Client: The target is a bacterial polymerase nucleotidyl transferase domain-containing protein.

Target sequence: MGKQEVINIIRDTKPELAIRYGVERLGLFGSYVRGQQRKRSDIDILVSFNREIDLFDFVDLREYLEARLQHKVDLVMESALKPAIGKRILAEVEYV

Starting minibinder: LSEREEKAYKYLKERIKRIRGDKRKFFILMLLMGFKGVSDEEADRIADEMTDEELIELVKEILEER

Folding the sequences together gives this model.
Amino acid sequence: MGKQEVINIIRDTKPELAIRYGVERLGLFGSYVRGQQRKRSDIDILVSFNREIDLFDFVDLREYLEARLQHKVDLVMESALKPAIGKRILAEVEYV
Amino acid sequence: LSEREEKAYKYLKERIKRIRGDKRKFFILMLLMGFKGVSDEEADRIADEMTDEELIELVKEILEER
Repeated sequence: MGKQEVINIIRDTKPELAIRYGVERLGLFGSYVRGQQRKRSDIDILVSFNREIDLFDFVDLREYLEARLQHKVDLVMESALKPAIGKRILAEVEYV
Repeated sequence: LSEREEKAYKYLKERIKRIRGDKRKFFILMLLMGFKGVSDEEADRIADEMTDEELIELVKEILEER
């Protein structure tokens, strides 16, 4: 599965995620955005929310995305990206 | 506890066993800043010294609060 297929699936799912989980933005980063993914590579997804969610909902969201993408998903909250490494993610992320 | 809570805990324990490097730090920062309200400066210091056992306890604490 390639970068554009991932983007298309995420884009189609986004309206439901906004309603169910309060998802505001979704972005692709990591090996998939760089075109360097291997078959077993996790799909790295950055997410922001327009309301508070709990840790249970966060895990549910990840599981939902894994089911739609049929790949393991590494889900990262945008609000956690304050350290210097977060700047590198923000520089490469492609928002959907 | 509910099936939802047990499923979340099982996943998070398994992730702790495998997660390394920068992804481990992002995971810890997410828990501290996103779910415990710790400032980013303090969370950064805590994350650098956190053991897997402490991380499992942090996850338990967050899940038991809600």

Consultant: All structures and binding effects here are computed predictions, not measurements.

Client: What does R66Q do in the first trial?

Consultant: Predicted binding is improved, so this design becomes the parent. At the binder's tail, Arg66 only grazes target Phe56. Gln66 rests against target Asp54 and Phe56 and hydrogen bonds to the Leu55 backbone, probably anchoring the tail.

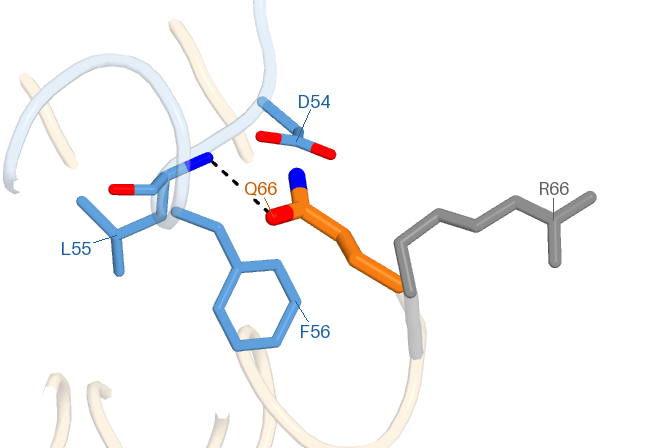
R66Q beside target Asp54, Leu55 and Phe56, with the old side chain gray, the new one orange and target residues blue. Dashes in these pictures mark polar contacts in a single prediction; the text goes by what most predictions agree on, which may be fewer bonds.

Client: And E5Q, in helix 1?

Consultant: Predicted binding is essentially unchanged, and the parent stays. Both side chains lie against target Phe56, a contact that apparently needs no charge.

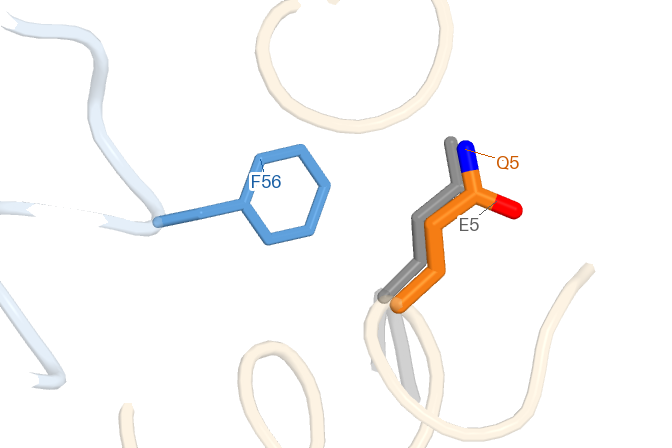
E5Q beside target Phe56.

Client: What about R4K next door?

Consultant: It leaves predicted binding unchanged, so Arg4 stays. Lysine reproduces both the contact with target Phe56 and the salt bridge to target Asp57.

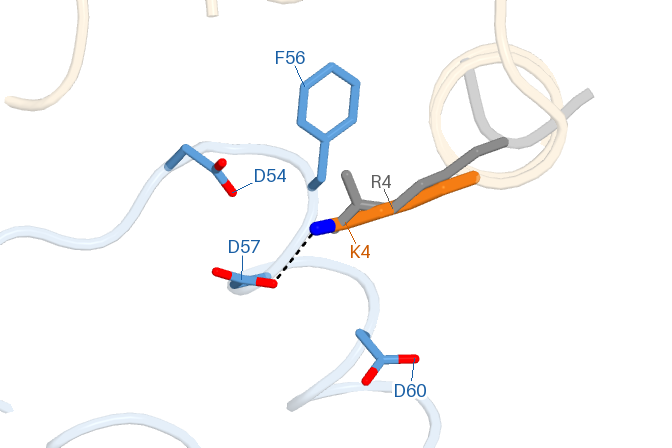
R4K with target Asp54, Phe56, Asp57 and Asp60.

Client: How do K7R, Y9F and R15Y fare together?

Consultant: Predicted binding is improved, and all three helix 1 edits carry forward. Position 7 loses its salt bridge to target Glu63, while position 9 has no lasting contact either way. Tyr15 leans on target Arg62, replacing arginine's bonds to target Asp74 and the Leu75 backbone. Binder Tyr11 also gains contact with target Glu63 and a hydrogen bond to Glu66. An aromatic ring may suit the Arg62 neighborhood better than another positive charge, but no single edit can be credited.

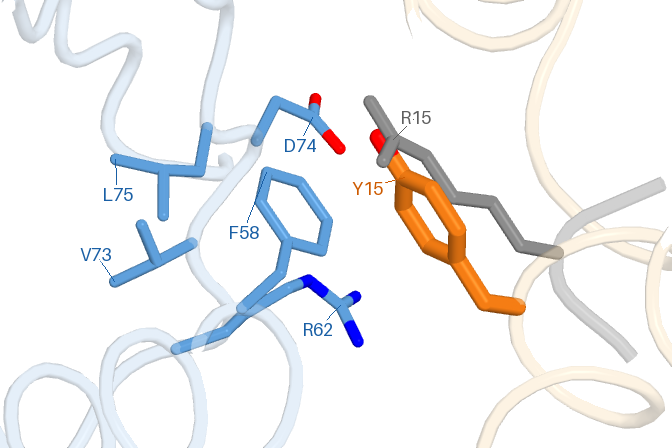
R15Y among target Phe58, Arg62, Asp74 and Leu75.

Client: What happens with Q66R on this parent?

Consultant: Predicted binding is sharply reduced, so Gln66 stays. Arginine gives up the contacts with target Asp54 and Phe56 and the bond to the Leu55 backbone, which supports the idea of a glutamine anchor.

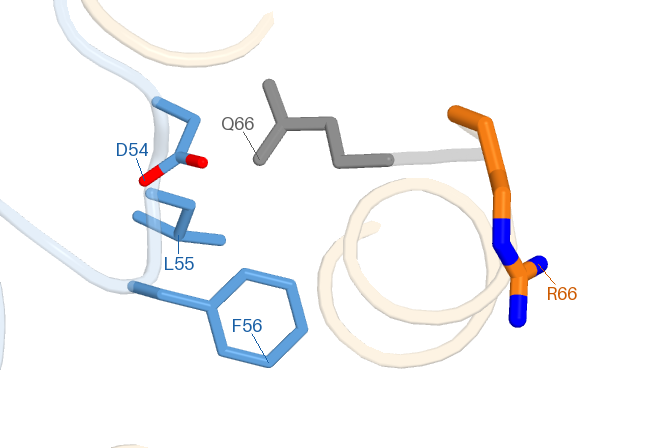
Q66R beside target Asp54, Leu55 and Phe56.

Client: And E64K, in helix 4?

Consultant: The charge reversal leaves predicted binding unchanged and is not kept. Neither residue holds a contact with the target. Elsewhere, binder Asp40 loses its salt bridge to target Lys82 at no evident cost.

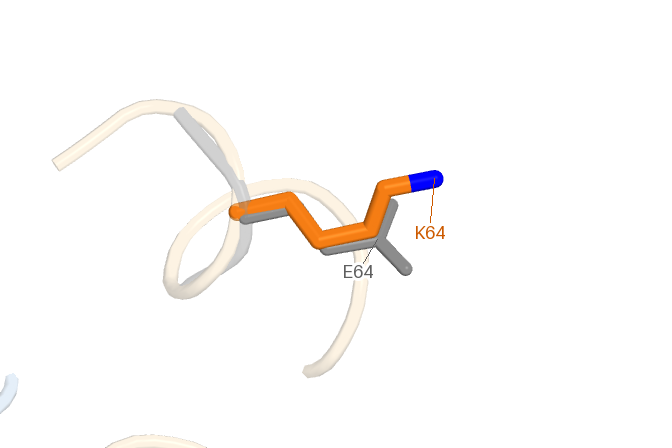
E64K, with no target residue near enough to draw.

Client: What does L12A do?

Consultant: Predicted binding is about the same, and the parent keeps Leu12. In helix 1, leucine nestles against target Leu55 and Val59, whereas alanine merely brushes Arg62. Binder Tyr11 also loses its hold on target Arg62, while binder Arg4 gains a salt bridge to target Asp57. The contacts do not readily explain why the losses are tolerated.

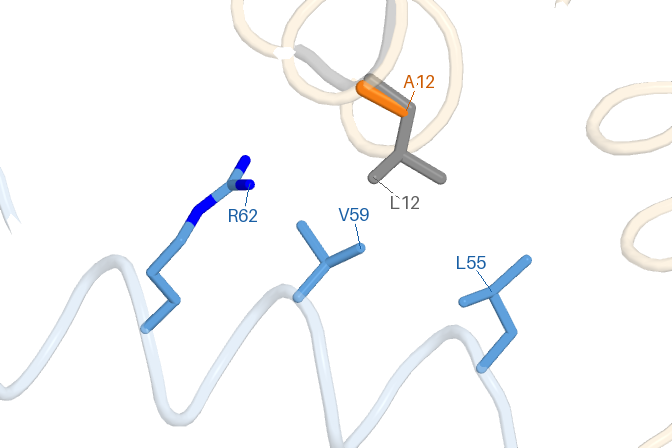
L12A with target Leu55, Val59 and Arg62.

Client: How about Q66E?

Consultant: Predicted binding is reduced, and the edit is dropped. Glutamate has nearly glutamine's shape and keeps both the packing and the hydrogen bond to the target's Leu55 backbone. However, it brings a negative charge close to target Asp54, so repulsion is the likely cost.

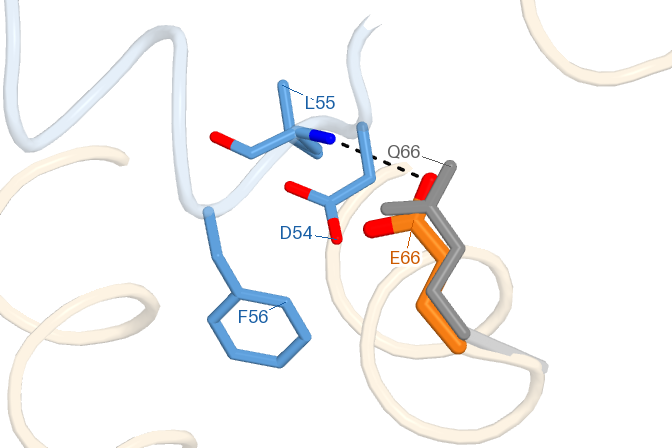
Q66E beside target Asp54, Leu55 and Phe56.

Client: What comes of combining E5K, F35Y and Q66S?

Consultant: Together they reduce predicted binding, so the parent stands. Lys5 still meets target Phe56. In helix 2, Tyr35 retains phenylalanine's contacts with target Asp54 and Leu55 and adds a hydrogen bond to the Ile53 backbone. The short Ser66 reaches only target Phe56, losing Asp54 and the backbone bond. That loss is a plausible cause, though this trial does not separate the edits.

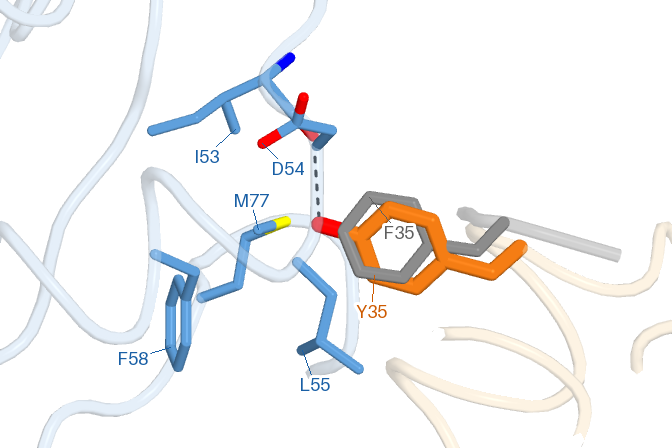
F35Y among target Ile53, Asp54, Leu55 and Met77.

Client: And L63R, in helix 4?

Consultant: Predicted binding is greatly reduced, and Leu63 stays. Leucine covers target Leu55 and Phe56, while arginine keeps only Phe56. A charged group probably fits this hydrophobic patch poorly. Helix 1 contacts shift too: binder Arg4 gains salt bridges, but Tyr11 lets go of target Glu63 and Glu66, and Tyr15 of target Arg62.

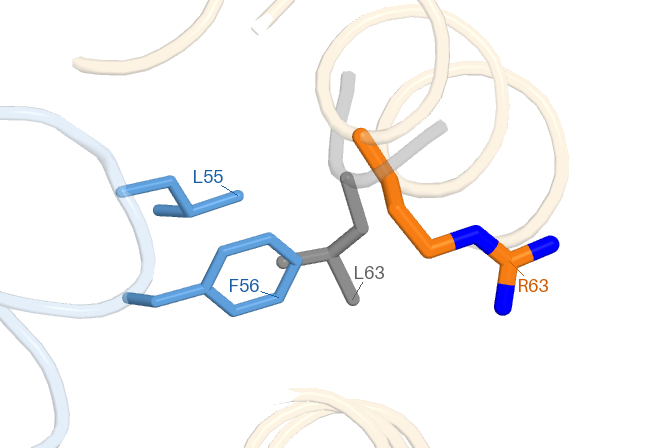
L63R beside target Leu55 and Phe56.

Client: What does Y15E do?

Consultant: There is no real change in predicted binding, so Tyr15 remains. Glutamate still lies against target Arg62 and adds a salt bridge to it, but also approaches the negative target Asp74. Attraction and repulsion may cancel, and a ring is evidently not required here.

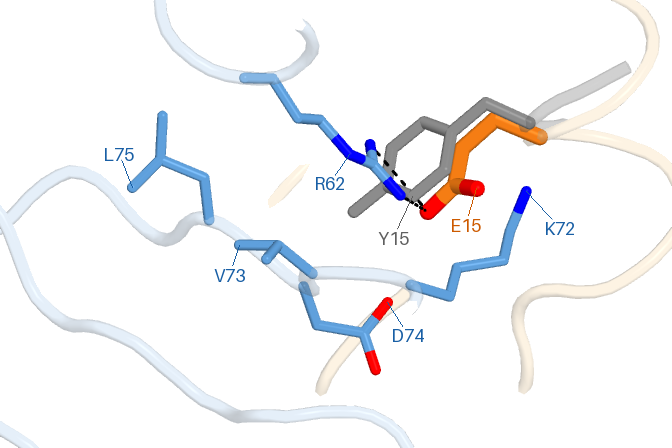
Y15E with target Arg62, Lys72 and Asp74.

Client: How does G34T fare, in helix 2?

Consultant: It improves predicted binding and joins the parent. Glycine has no side chain and makes no lasting contact, whereas threonine reaches target Met77. Its methyl group probably helps fill space beside that nonpolar side chain. Binder Phe27 loses contact with target Phe58, but that also happens in neutral and unfavorable trials, so it says little.

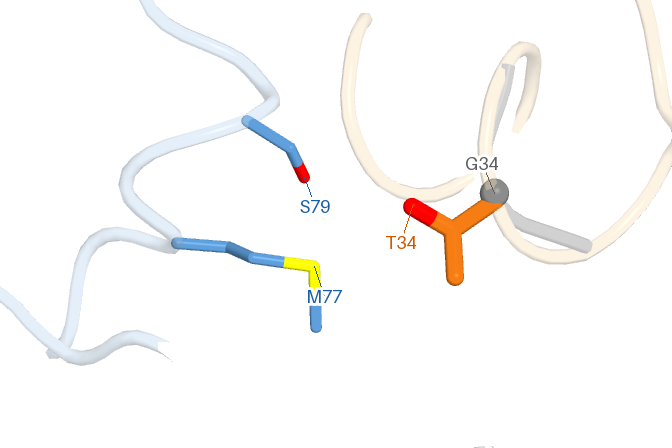
G34T beside target Met77 and Ser79.

Client: And F26K, in the same helix?

Consultant: Predicted binding is reduced, so Phe26 is retained. Its ring sits among target Val76, Leu81, Ile85 and Ile89, while lysine reaches only Val76 and Ile85. A slender, charged chain likely fills this hydrophobic site less well. Binder Lys23 also trades salt bridges with target Asp44 and Asp74 for one with Asp42.

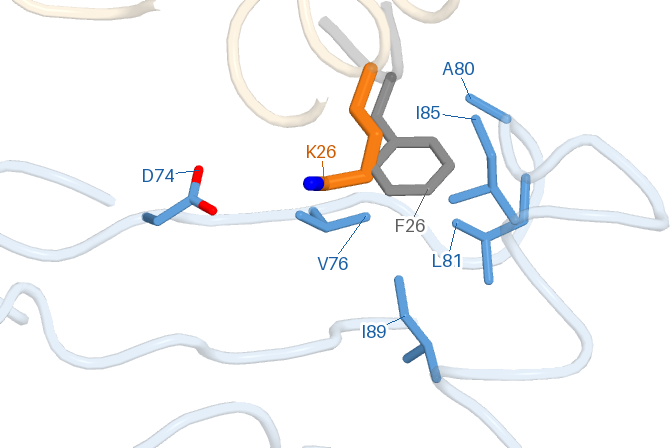
F26K among target Val76, Leu81, Ile85 and Ile89.

Client: What about R18K, in helix 1?

Consultant: Predicted binding is unchanged, and Arg18 stays. Lysine keeps the salt bridge to target Asp42 but loses the one to Asp74. It also withdraws from the positive target Lys72, which may offset that loss.

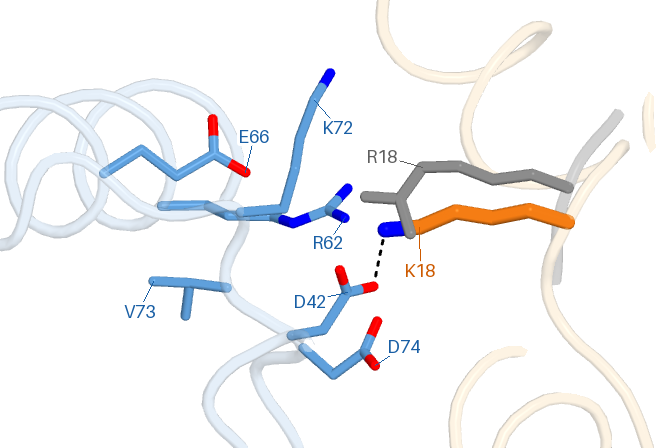
R18K with target Asp42, Arg62, Lys72 and Asp74.

Client: What do D40Y, V59M and Q66Y do together?

Consultant: They reduce predicted binding substantially, and none is kept. In helix 3, Tyr40 touches target Lys82 and Pro83 but forfeits aspartate's salt bridge to Lys82. Binder position 59 only skims target Leu55 with either residue. Tyr66 still meets target Asp54 and Phe56 but lacks the bond to the Leu55 backbone. Earlier trials make position 66 the leading suspect, without isolating it here.

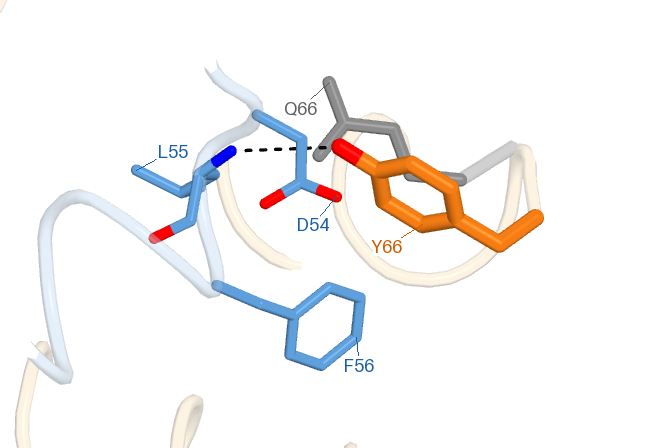
Q66Y beside target Asp54, Leu55 and Phe56.

Client: And R7K?

Consultant: Predicted binding is effectively unchanged, so the parent keeps Arg7. In this parent, arginine forms salt bridges with target Asp60 and Glu63, while lysine scarcely reaches Glu63. Those bridges are absent when Arg7 first appears, so they may be loose and contribute little.

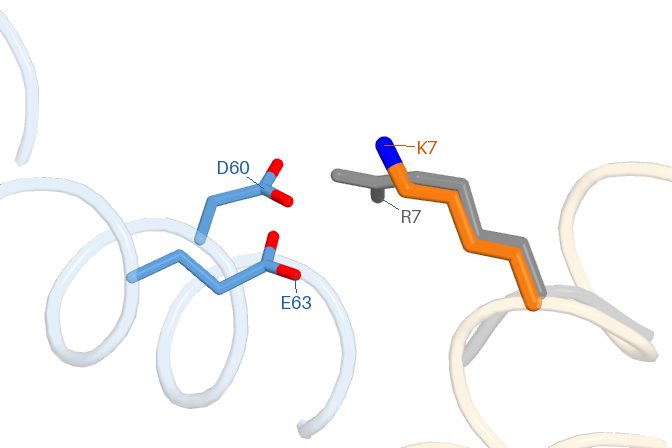
R7K beside target Asp60 and Glu63.

Client: Which design is best overall?

Consultant: The one carrying K7R, Y9F, R15Y, G34T and R66Q. Its predicted binding is greatly improved over the start, with moderate confidence in the modeled interface.

Final sequence: LSEREERAFKYLKEYIKRIRGDKRKFFILMLLMTFKGVSDEEADRIADEMTDEELIELVKEILEEQ

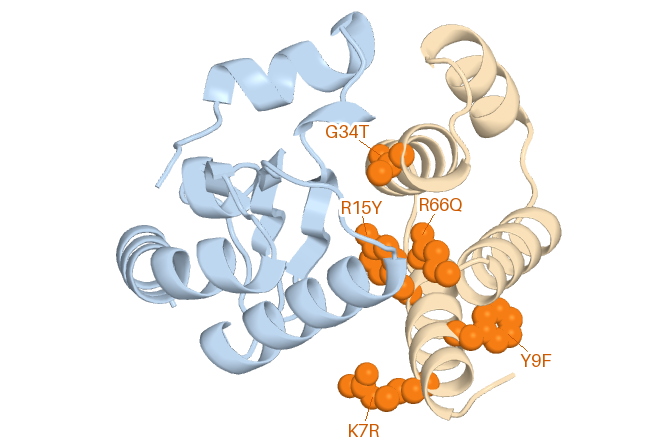
The final complex, with the target pale blue, the binder pale orange and side chains that differ from the start as orange spheres.

Client: What does this target want from a binder?

Consultant: The predictions favor nonpolar cover for two patches: binder Leu63 on target Leu55 and Phe56, and binder Phe26 among target Val76, Leu81, Ile85 and Ile89. They also favor threonine over glycine at binder position 34, against target Met77, and a neutral glutamine at 66 that bonds to the target's Leu55 backbone. Binder Tyr11, Lys23, Met30, Leu31 and Ile62 also line the modeled interface, though no trial tests them.

Binder Arg7, Phe9 and Tyr15 are favored as a group, while positions 4, 5, 7, 12, 15, 18 and 64 each tolerate the single edit tried. The predictions argue against putting positive charges at binder positions 26 and 63, giving up the tail's backbone hydrogen bond, or placing an acid at position 66 beside target Asp54.